Designing a minibinder against an EthD domain-containing protein

The target is an EthD domain-containing protein from Eurotiomycetes.

Target sequence: MASHARQPYIRIQWFLKRKEGMSPEHFHAYWAKEHADFALSLPGFKQIAKRYTQYQEKAKVLGLPLIVGSDGQPFDGTAEMLVESVEEYVKHMSQDEIVQAIIKDAANFMGEGAHVMVGYETLQLGEPVPGLPKDNHFRL

Starting binder sequence: MKKYTNEELDEGIAPMLNLAKEQPKEFKRLVKEDPEVKNLYDSIRVHLRKKFPFIALSALSPFKEALNS

Modelled complex:
């Protein structure tokens, strides 16, 4: 497998802050279970999201800093979603019923100051994500 | 300039999105020409970035497309 292989999917990455007054333990539990169950229940979500993972911030539980931004404020977690089309993701996830449902669920655990990044991945080491096409830009 | 409660902004997201998607040229005109619509739209944008990162991409992109129509 050649290095520098652009993967045939888009990565959407969210960096999250917990709701004001919510303990880290409560945030991580809700995000990992109730929010995950909610997201997976959304119509069409499992067809559009080819991979959805959560990285739970752990350093506060262990007493160690994990992520430090330019302002010195760490995020409480990061979520990754792999999609084949940002345009189809936007079209689907902008539906009125889905927008209203997400607004309602987010009010249970989300704080202000979150970020989102969207881009391509270039695989430099390791195997492609299982169940997705292997990047072969130099093959016909 | 009118200030909106968080509840008003939450309730305004879907209708504003629908206007931008279904009537993009009218949305663009109102945002440019009607100060009350512009104020509400700007307030909704700020609110989305602050409180609803899970939908910011899916909500802000249709607004941008309508303004470029």
């Amino acid at each position: 497998m050649a290095s520098h292989a652009r993967q045939p999917y888009i990565r959407i990455q969210w960096f999250l802050k917990r709701k004001e007054g919510m303990s880290p333990e409560h945030f991580h539990a809700y995000w990992a279970k109730e929010h995950a169950d909610f997201a997976l229940s959304l119509p069409g979500f499992k067809q559009i999201a080819k991979r959805y993972t959560q990285y739970q911030e752990k350093a506060k539980v262990l007493g160690l800093p994990l992520i430090v931004g330019s302002d010195g404020q760490p995020f409480d977690g990061t979520a990754e979603m792999l999609v084949e089309s940002v345009e189809e993701y936007v079209k689907h996830m902008s539906q009125d019923e889905i927008v209203q449902a997400i607004i309602k669920d987010a009010a249970n655990f989300m704080g202000e100051g979150a970020h989102v990044m969207v881009g391509y991945e270039t695989l430099q080491l390791g195997e492609p994500v299982p169940g997705l096409p292997k990047d072969n830009h130099f093959r016909l | 300039m009118k200030k909106y409660t968080n509840e008003e902004l939450d309730e305004g997201i879907a209708p504003m999105l629908n206007l931008a998607k279904e009537q993009p040229k009218e949305f663009k005109r109102l945002v440019k020409e009607d100060p009350e619509v512009k104020n509400l739209y700007d307030s909704i944008r700020v609110h989305l970035r602050k409180k609803f990162p899970f939908i910011a991409l899916s909500a802000l992109s249709p607004f941008k497309e309508a303004l470029n129509s």

All structures and binding effects here are computed rather than measured, so they may be mistaken.

The first mutant, K50A/K51Q, replaces two lysines in the binder's third helix, both resting against the target's Glu112. Predicted affinity falls, and the starting sequence remains the working design. The mutant cannot be placed reliably on the target, so its contacts are unknown, but removing positive charge beside a glutamate is a plausible cost.

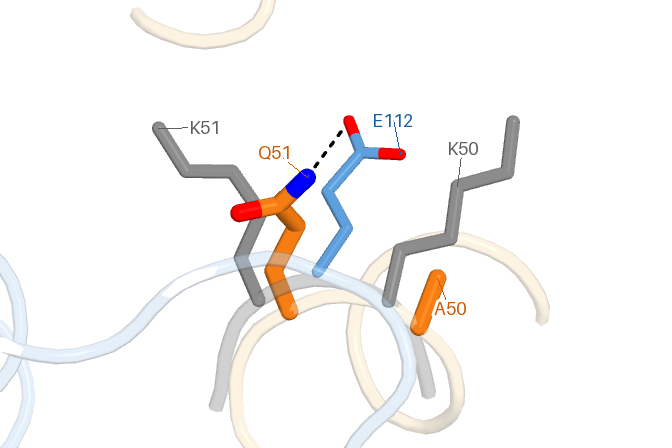
K50A/K51Q beside the target's Glu112, with old side chains in gray, new ones in orange and target residues in blue. Throughout, dashed lines are the polar contacts of just the one model drawn; the discussion ignores those that don't recur across predictions.

D10P/K50N changes the binder's Asp10, which touches the target's Ile103 from the first helix, along with Lys50. With this pair, the binder is expected to underperform the working design. Again, no dependable pose emerges. Proline may disturb the helix, and asparagine gives up the charge near the target's Glu112.

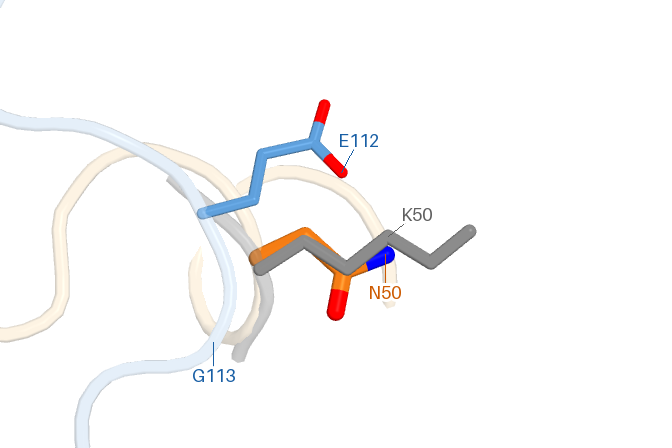
K50N near the target's Glu112 and Gly113.

A14V/K50R enlarges the binder's Ala14, a first-helix residue against the target's Asp96, and swaps Lys50 for arginine. Of the two designs, the mutant is predicted to bind far better, and it becomes the working design. Val14 now reaches the target's Val99 and Gln100 too. Arg50 forms a salt bridge with the target's Glu112 and a backbone hydrogen bond with Gly113, while the binder's Asn18 gains a hydrogen bond to the target's Asp96. Fuller packing and better charge pairing may both contribute.

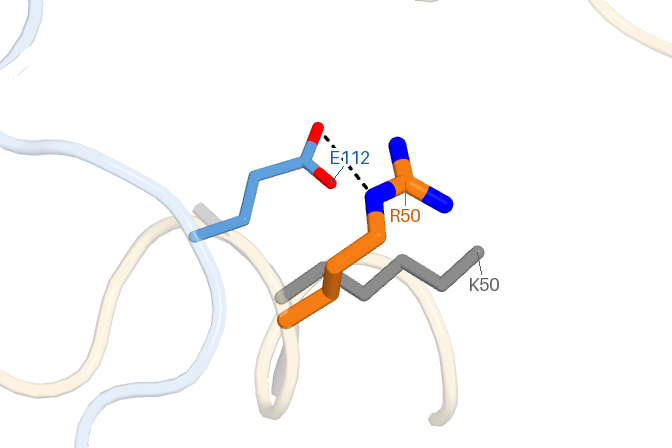
K50R beside the target's Glu112.

K21L/S58I replaces two binder residues that hydrogen-bond to the target's backbone: Lys21 in the first helix to Ser94, and Ser58 in the fourth to Met93. Modelled binding is severely impaired. No trustworthy pose is available, but neither leucine nor isoleucine has a side chain that could supply those bonds.

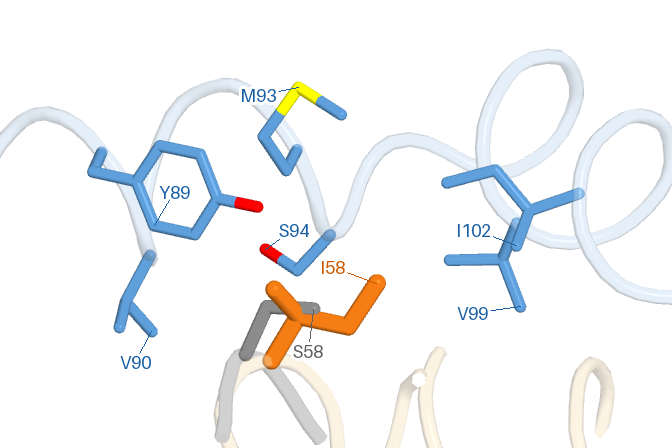
S58I among the target's Tyr89, Val90, Met93 and Ser94.

S61V/P62V alters neighbors in the fourth helix that both lie against the target's Val90. The pair is worth a look because it improves predicted binding, and it joins the working design. Val61 keeps that contact, while Val62 only grazes the target. Elsewhere, the binder's Leu17 and Ser58 trade contact with the target's Ser94 for Val99 and Val90 respectively, and the binder's Phe54 reaches the target's Ile102. A shift toward nonpolar packing may explain the gain.

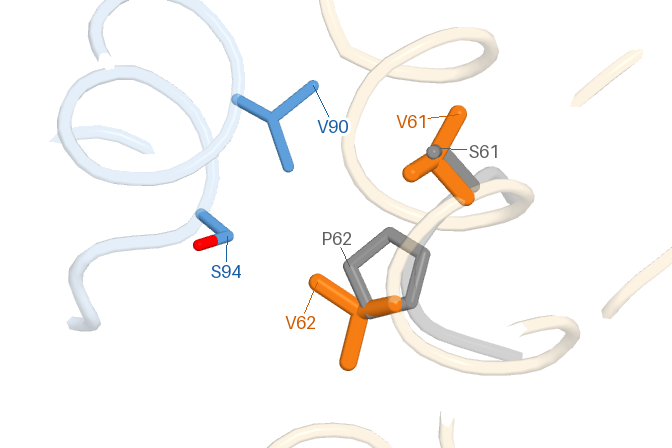
S61V/P62V near the target's Val90 and Ser94.

K51Q/V62I changes two lightly engaged binder residues, Lys51 by the target's Glu112 and Val62 by its Val90 and Ser94. Predicted affinity is about the same, and neither substitution is kept. Gln51 hydrogen-bonds to that glutamate and Ile62 sits more firmly against both neighbors, but the added contacts bring no evident benefit.

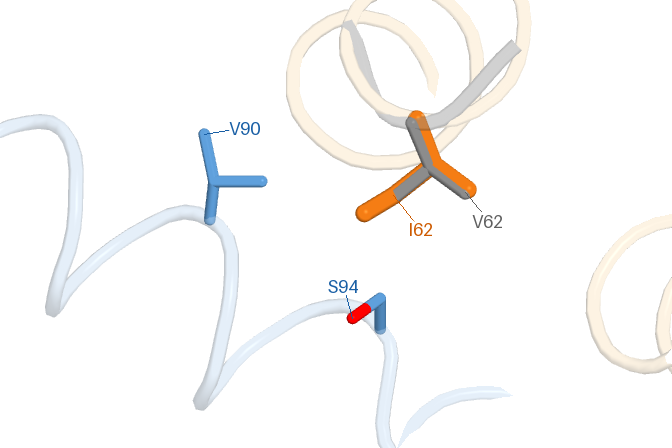
V62I near the target's Val90 and Ser94.

D10M/R50N/K51H replaces the binder's Asp10, against the target's Ile103, and both basic residues facing its Glu112. With these substitutions, the binder is expected to fall behind the working design. Met10 keeps the old contact and His51 hydrogen-bonds to the glutamate, but Asn50 merely brushes the target's loop. The lost salt bridge is a likely cause, though it is not tested alone.

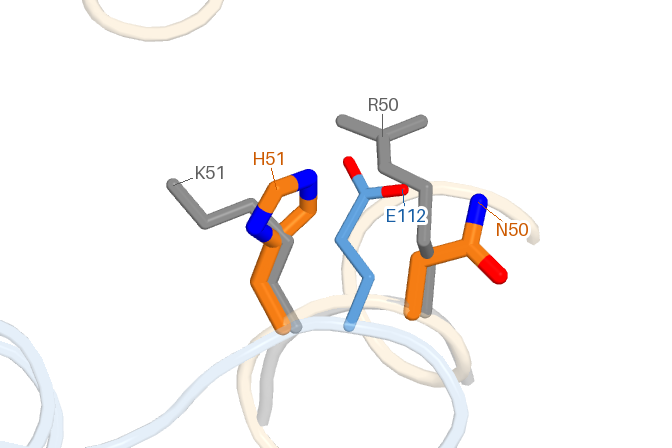
R50N/K51H beside the target's Glu112.

R49W/F54I/I55W changes the binder's Arg49, which skims the target's Ala114, and two residues in the loop after the third helix. Phe54 nestles among the target's Trp14, Leu16, His35, Ile102, Phe109 and Met110, while Ile55 meets its Val99, Ile102 and Ile103. The working design is by far the better predicted binder. Trp49 stays peripheral, Ile54 packs against only the target's Trp14, and Trp55 lies against its Met93 and Ile102. The binder's Ser58 also loses its hydrogen bond. An underfilled pocket at position 54 probably contributes.

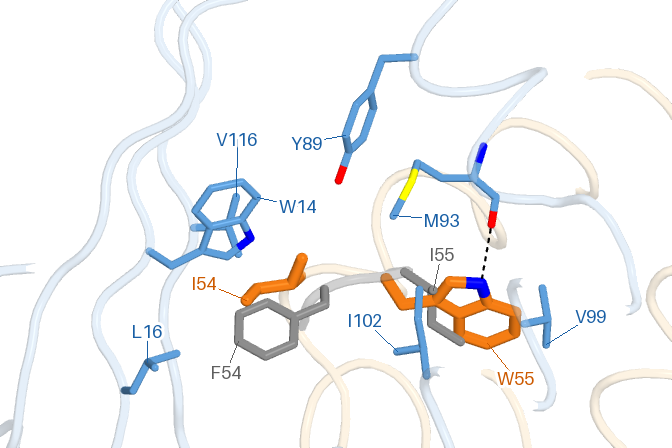
F54I/I55W among the target's Trp14, Leu16, Met93 and Ile102.

V14W/V61G enlarges the binder's Val14, which contacts the target's Asp96, Val99 and Gln100, and removes the side chain of Val61, against the target's Val90. Computed binding drops sharply. The new tryptophan reaches the same partners as valine, Gly61 has almost no contact, and the binder's Asn18 loses its hydrogen bond. The large ring may crowd its surroundings, while glycine sacrifices packing and may loosen the helix.

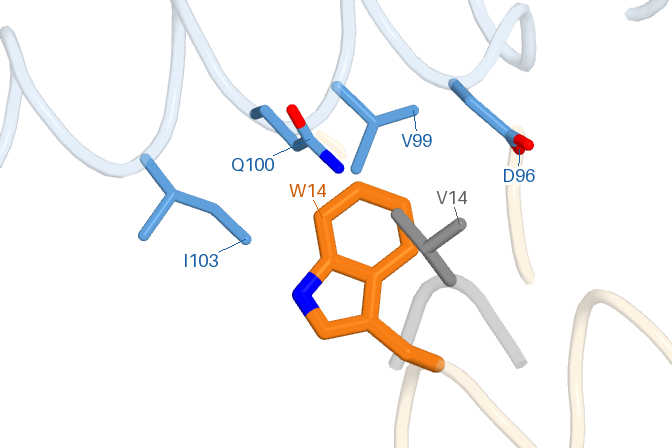
V14W beside the target's Asp96, Val99, Gln100 and Ile103.

F54W/I55F puts larger rings in the binder's loop, where Phe54 occupies the pocket by the target's Trp14 and Ile55 leans on a target helix. The pair is instructive because it greatly weakens predicted binding. Phe55 keeps the same partners. Trp54 hydrogen-bonds to the target's His35 and reaches its Ala39, Phe45, Tyr52 and Met81, but leaves Leu16, Phe109 and Met110. The binder's Ser58 loses its hydrogen bond, suggesting that the bulk changes how the binder sits.

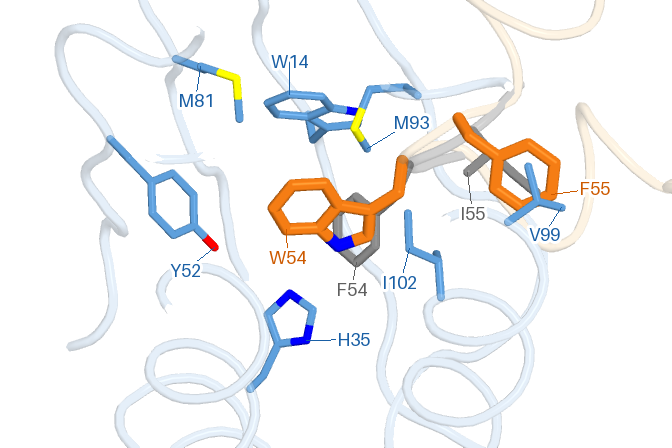
F54W/I55F among the target's Trp14, His35, Tyr52, Met81 and Ile102.

L17R/K21G alters the first helix, where Leu17 touches the target's Val99 and Lys21 bonds to the backbone of its Ser94. Predicted affinity is much reduced. Arg17 takes over that bond and forms a salt bridge with the target's Asp96, while Gly21 makes no lasting contact. The new polar contacts may fail to repay the loss of leucine's packing and the cost of glycine in a helix.

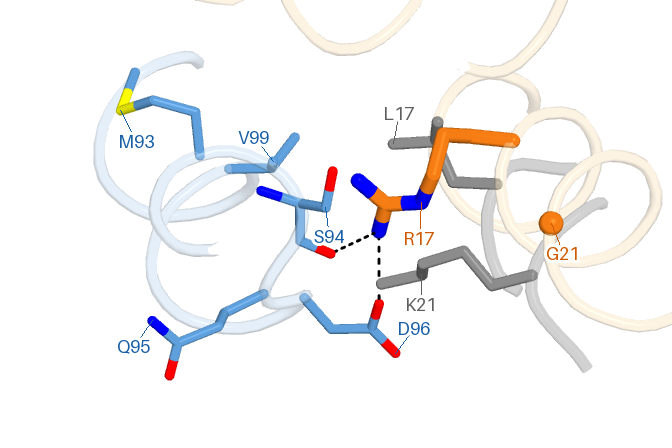
L17R/K21G near the target's Ser94, Asp96 and Val99.

L17Q/R50D/V62F changes the binder's Leu17, Arg50 and Val62, which face the target's Val99, Glu112 and Val90 respectively. Carrying all three, the binder is expected to trail the working design badly. Gln17 and Asp50 bond to the target's backbone, and Phe62 settles against its Val90 and Ser94. However, the salt bridge disappears, as do the hydrogen bonds from the binder's Lys21 and Ser58. Aspartate beside a glutamate probably adds repulsion.

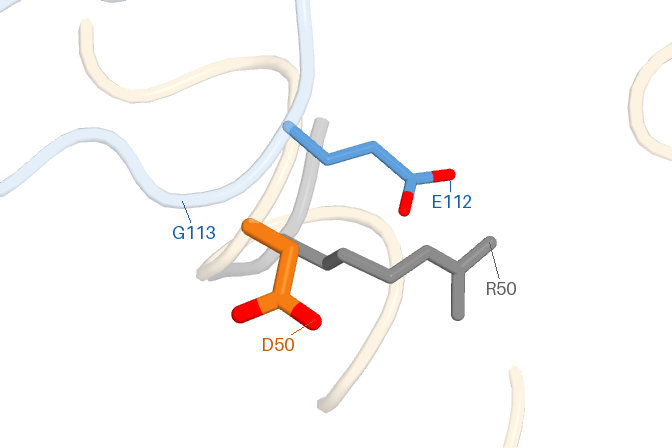
R50D beside the target's Glu112 and Gly113.

D10L/F52A replaces two binder residues on the target's Ile103, with the loop's Phe52 also covering the target's Ala106. Of the two designs, the predictions favor the working design. Leu10 holds its contact, but Ala52 scarcely reaches the target. Losing the ring's hydrophobic cover likely outweighs a new salt bridge from the binder's Lys51 to the target's Glu112.

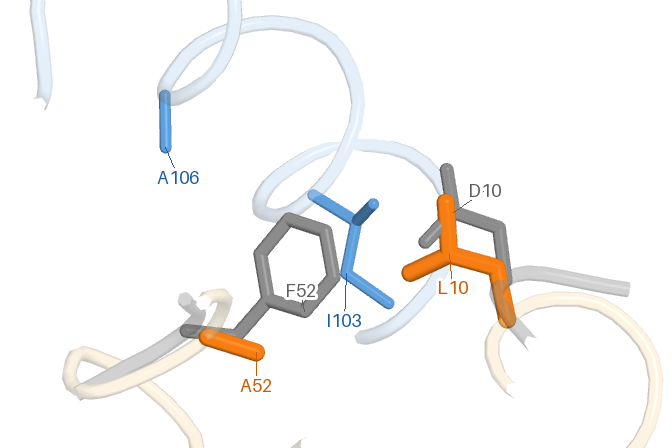
D10L/F52A near the target's Ile103 and Ala106.

F54Y/L57K adds a hydroxyl to the binder's pocket-filling Phe54 and replaces Leu57, a fourth-helix residue against the target's Tyr89 and Val118. Modelled binding is impaired. Tyr54 hydrogen-bonds to the target's Trp31 but loses its Ile102 and Phe109, and Lys57 retains only the target's Val118. Both substitutions bring polar groups into largely nonpolar surroundings, so either could be responsible.

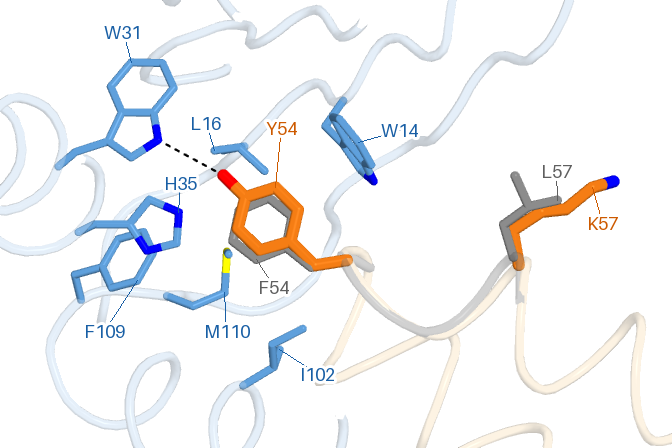
F54Y/L57K with the target's Trp14, Trp31, His35 and Phe109.

F54R/I55L puts a charge in place of the binder's Phe54 in that same pocket and reshapes Ile55, against the target's Val99, Ile102 and Ile103. It deserves attention because predicted binding falls steeply. Leu55 preserves those contacts. Arg54 hydrogen-bonds to the target's Tyr52 but abandons most of phenylalanine's partners, and burying its charge is probably expensive.

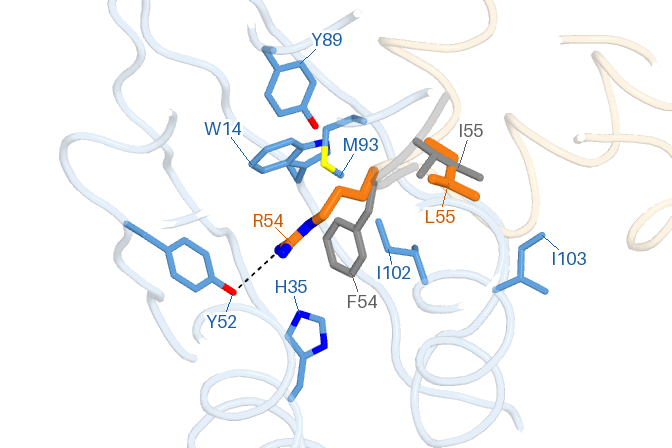
F54R/I55L among the target's Trp14, Tyr52, Met93 and Ile102.

F52L/P53Y/L57N changes the binder's hydrophobic Phe52 and Leu57 together with Pro53, which rests on the target's Met110 and Ala114 and bonds through its backbone to the target's Trp14. Predicted affinity is far lower. No reliable pose shows why, but the loop may depend on proline for its shape, and asparagine is a poor match for a nonpolar patch.

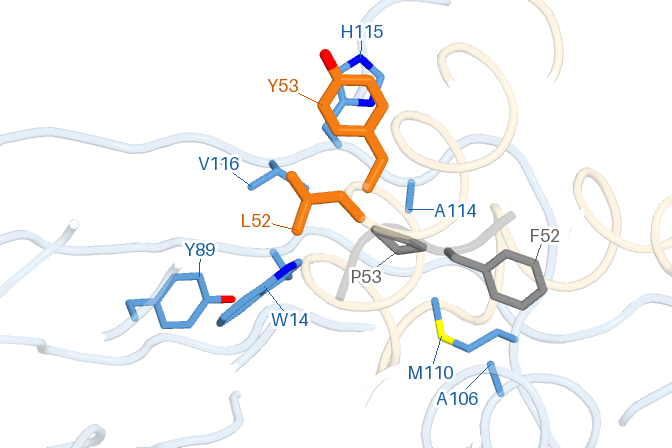
F52L/P53Y laid onto the working design's pose, near the target's Trp14, Ala106, Met110 and Ala114.

V14M/N18S changes two first-helix residues at the target's Asp96, where Val14 packs and Asn18 hydrogen-bonds. With this pair included, the binder is expected to fall far short of the working design. Met14 keeps valine's partners, but the shorter Ser18 loses the bond, and the binder's Glu22 comes close to the aspartate. That loss and the like-charge repulsion may outweigh a new salt bridge from the binder's Lys21.

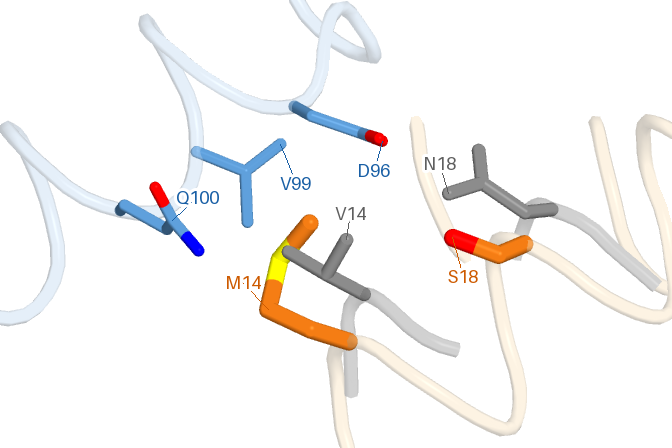
V14M/N18S beside the target's Asp96, Val99 and Gln100.

F52I/P53F/L57W replaces the binder's Phe52, Pro53 and Leu57, whose target partners include Ala106, Met110 and Val118 respectively. The better predicted binder is the working design. Phe53 extends to the target's His115 and Val116, and Trp57 to its Val86. However, Ile52 no longer reaches the target's Ala106, and the hydrogen bonds at binder positions 53 and 58 vanish. Broader packing apparently cannot replace the original fit.

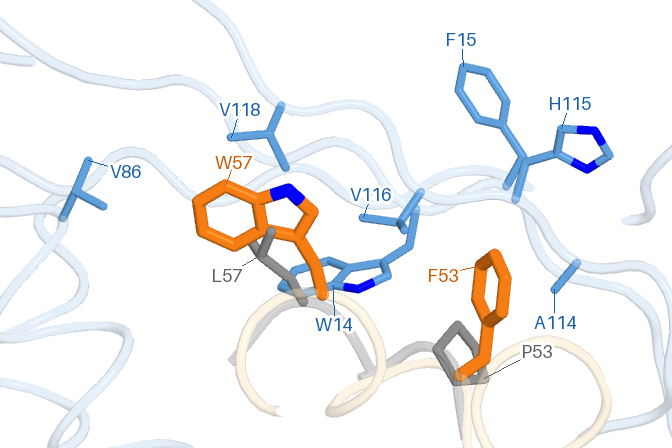
P53F/L57W among the target's Trp14, Val86, His115, Val116 and Val118.

N18R/K51H/A59V changes the binder's Asn18, hydrogen-bonded to the target's Asp96, Lys51, at the edge of its Glu112, and Ala59, a fourth-helix residue with no consistent target contact. Predicted binding improves, and all three substitutions are kept. Arg18 and the binder's Lys21 now both form salt bridges with that aspartate. His51 rests against the glutamate, while Val59 just brushes the target's Val99. Charge pairing is a plausible source of the gain, although no mutant separates the three changes.

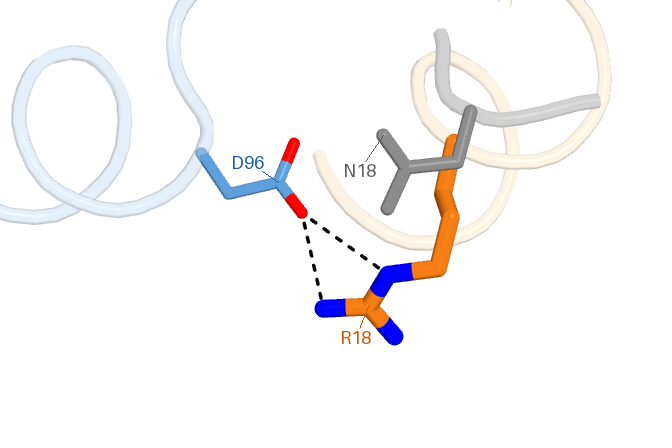
N18R beside the target's Asp96.

The best design overall carries A14V/N18R/K50R/K51H/A59V/S61V/P62V and is predicted to bind far better than the start, with a confidently modelled interface.

Final binder sequence: MKKYTNEELDEGIVPMLRLAKEQPKEFKRLVKEDPEVKNLYDSIRVHLRRHFPFIALSVLVVFKEALNS

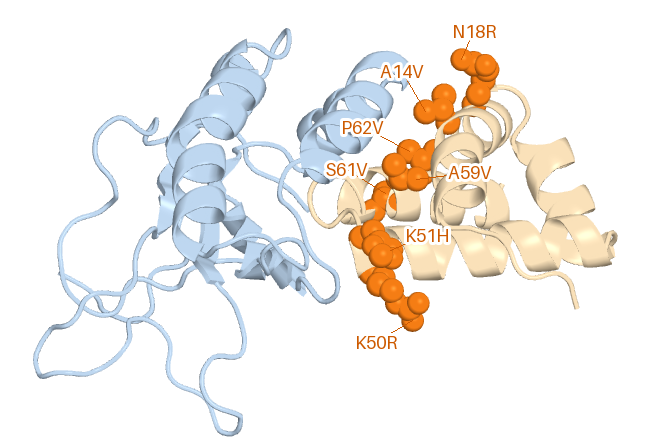
The final complex, with the target in pale blue, the binder in pale orange and side chains that differ from the start as orange spheres.

Because every mutant combines substitutions, preferences at single positions are inferences. The predictions favor a closely fitted hydrophobic binder loop of Phe52, Pro53, Phe54 and Ile55, with Phe54 in the pocket lined by the target's Trp14, Leu16, His35, Phe109 and Met110. Every mutant with a smaller, larger or more polar residue in that pocket fares worse. Around the loop, they favor moderately sized nonpolar side chains: the binder's Val14 and Leu17 on the target's Val99, Leu57 on its Tyr89 and Val118, and Val61 on its Val90.

At the edges, the predictions favor positive charge facing the target's acids, with the binder's Arg18 and Lys21 at the target's Asp96 and Arg50 at its Glu112. They also favor keeping the binder's small Ser58 bonded to the backbone of the target's Met93, while binder positions 51 and 62 appear more tolerant. They argue against glycine in the contacting helices, negative charge near those acids, and bulky rings that add contacts at the expense of existing hydrogen bonds.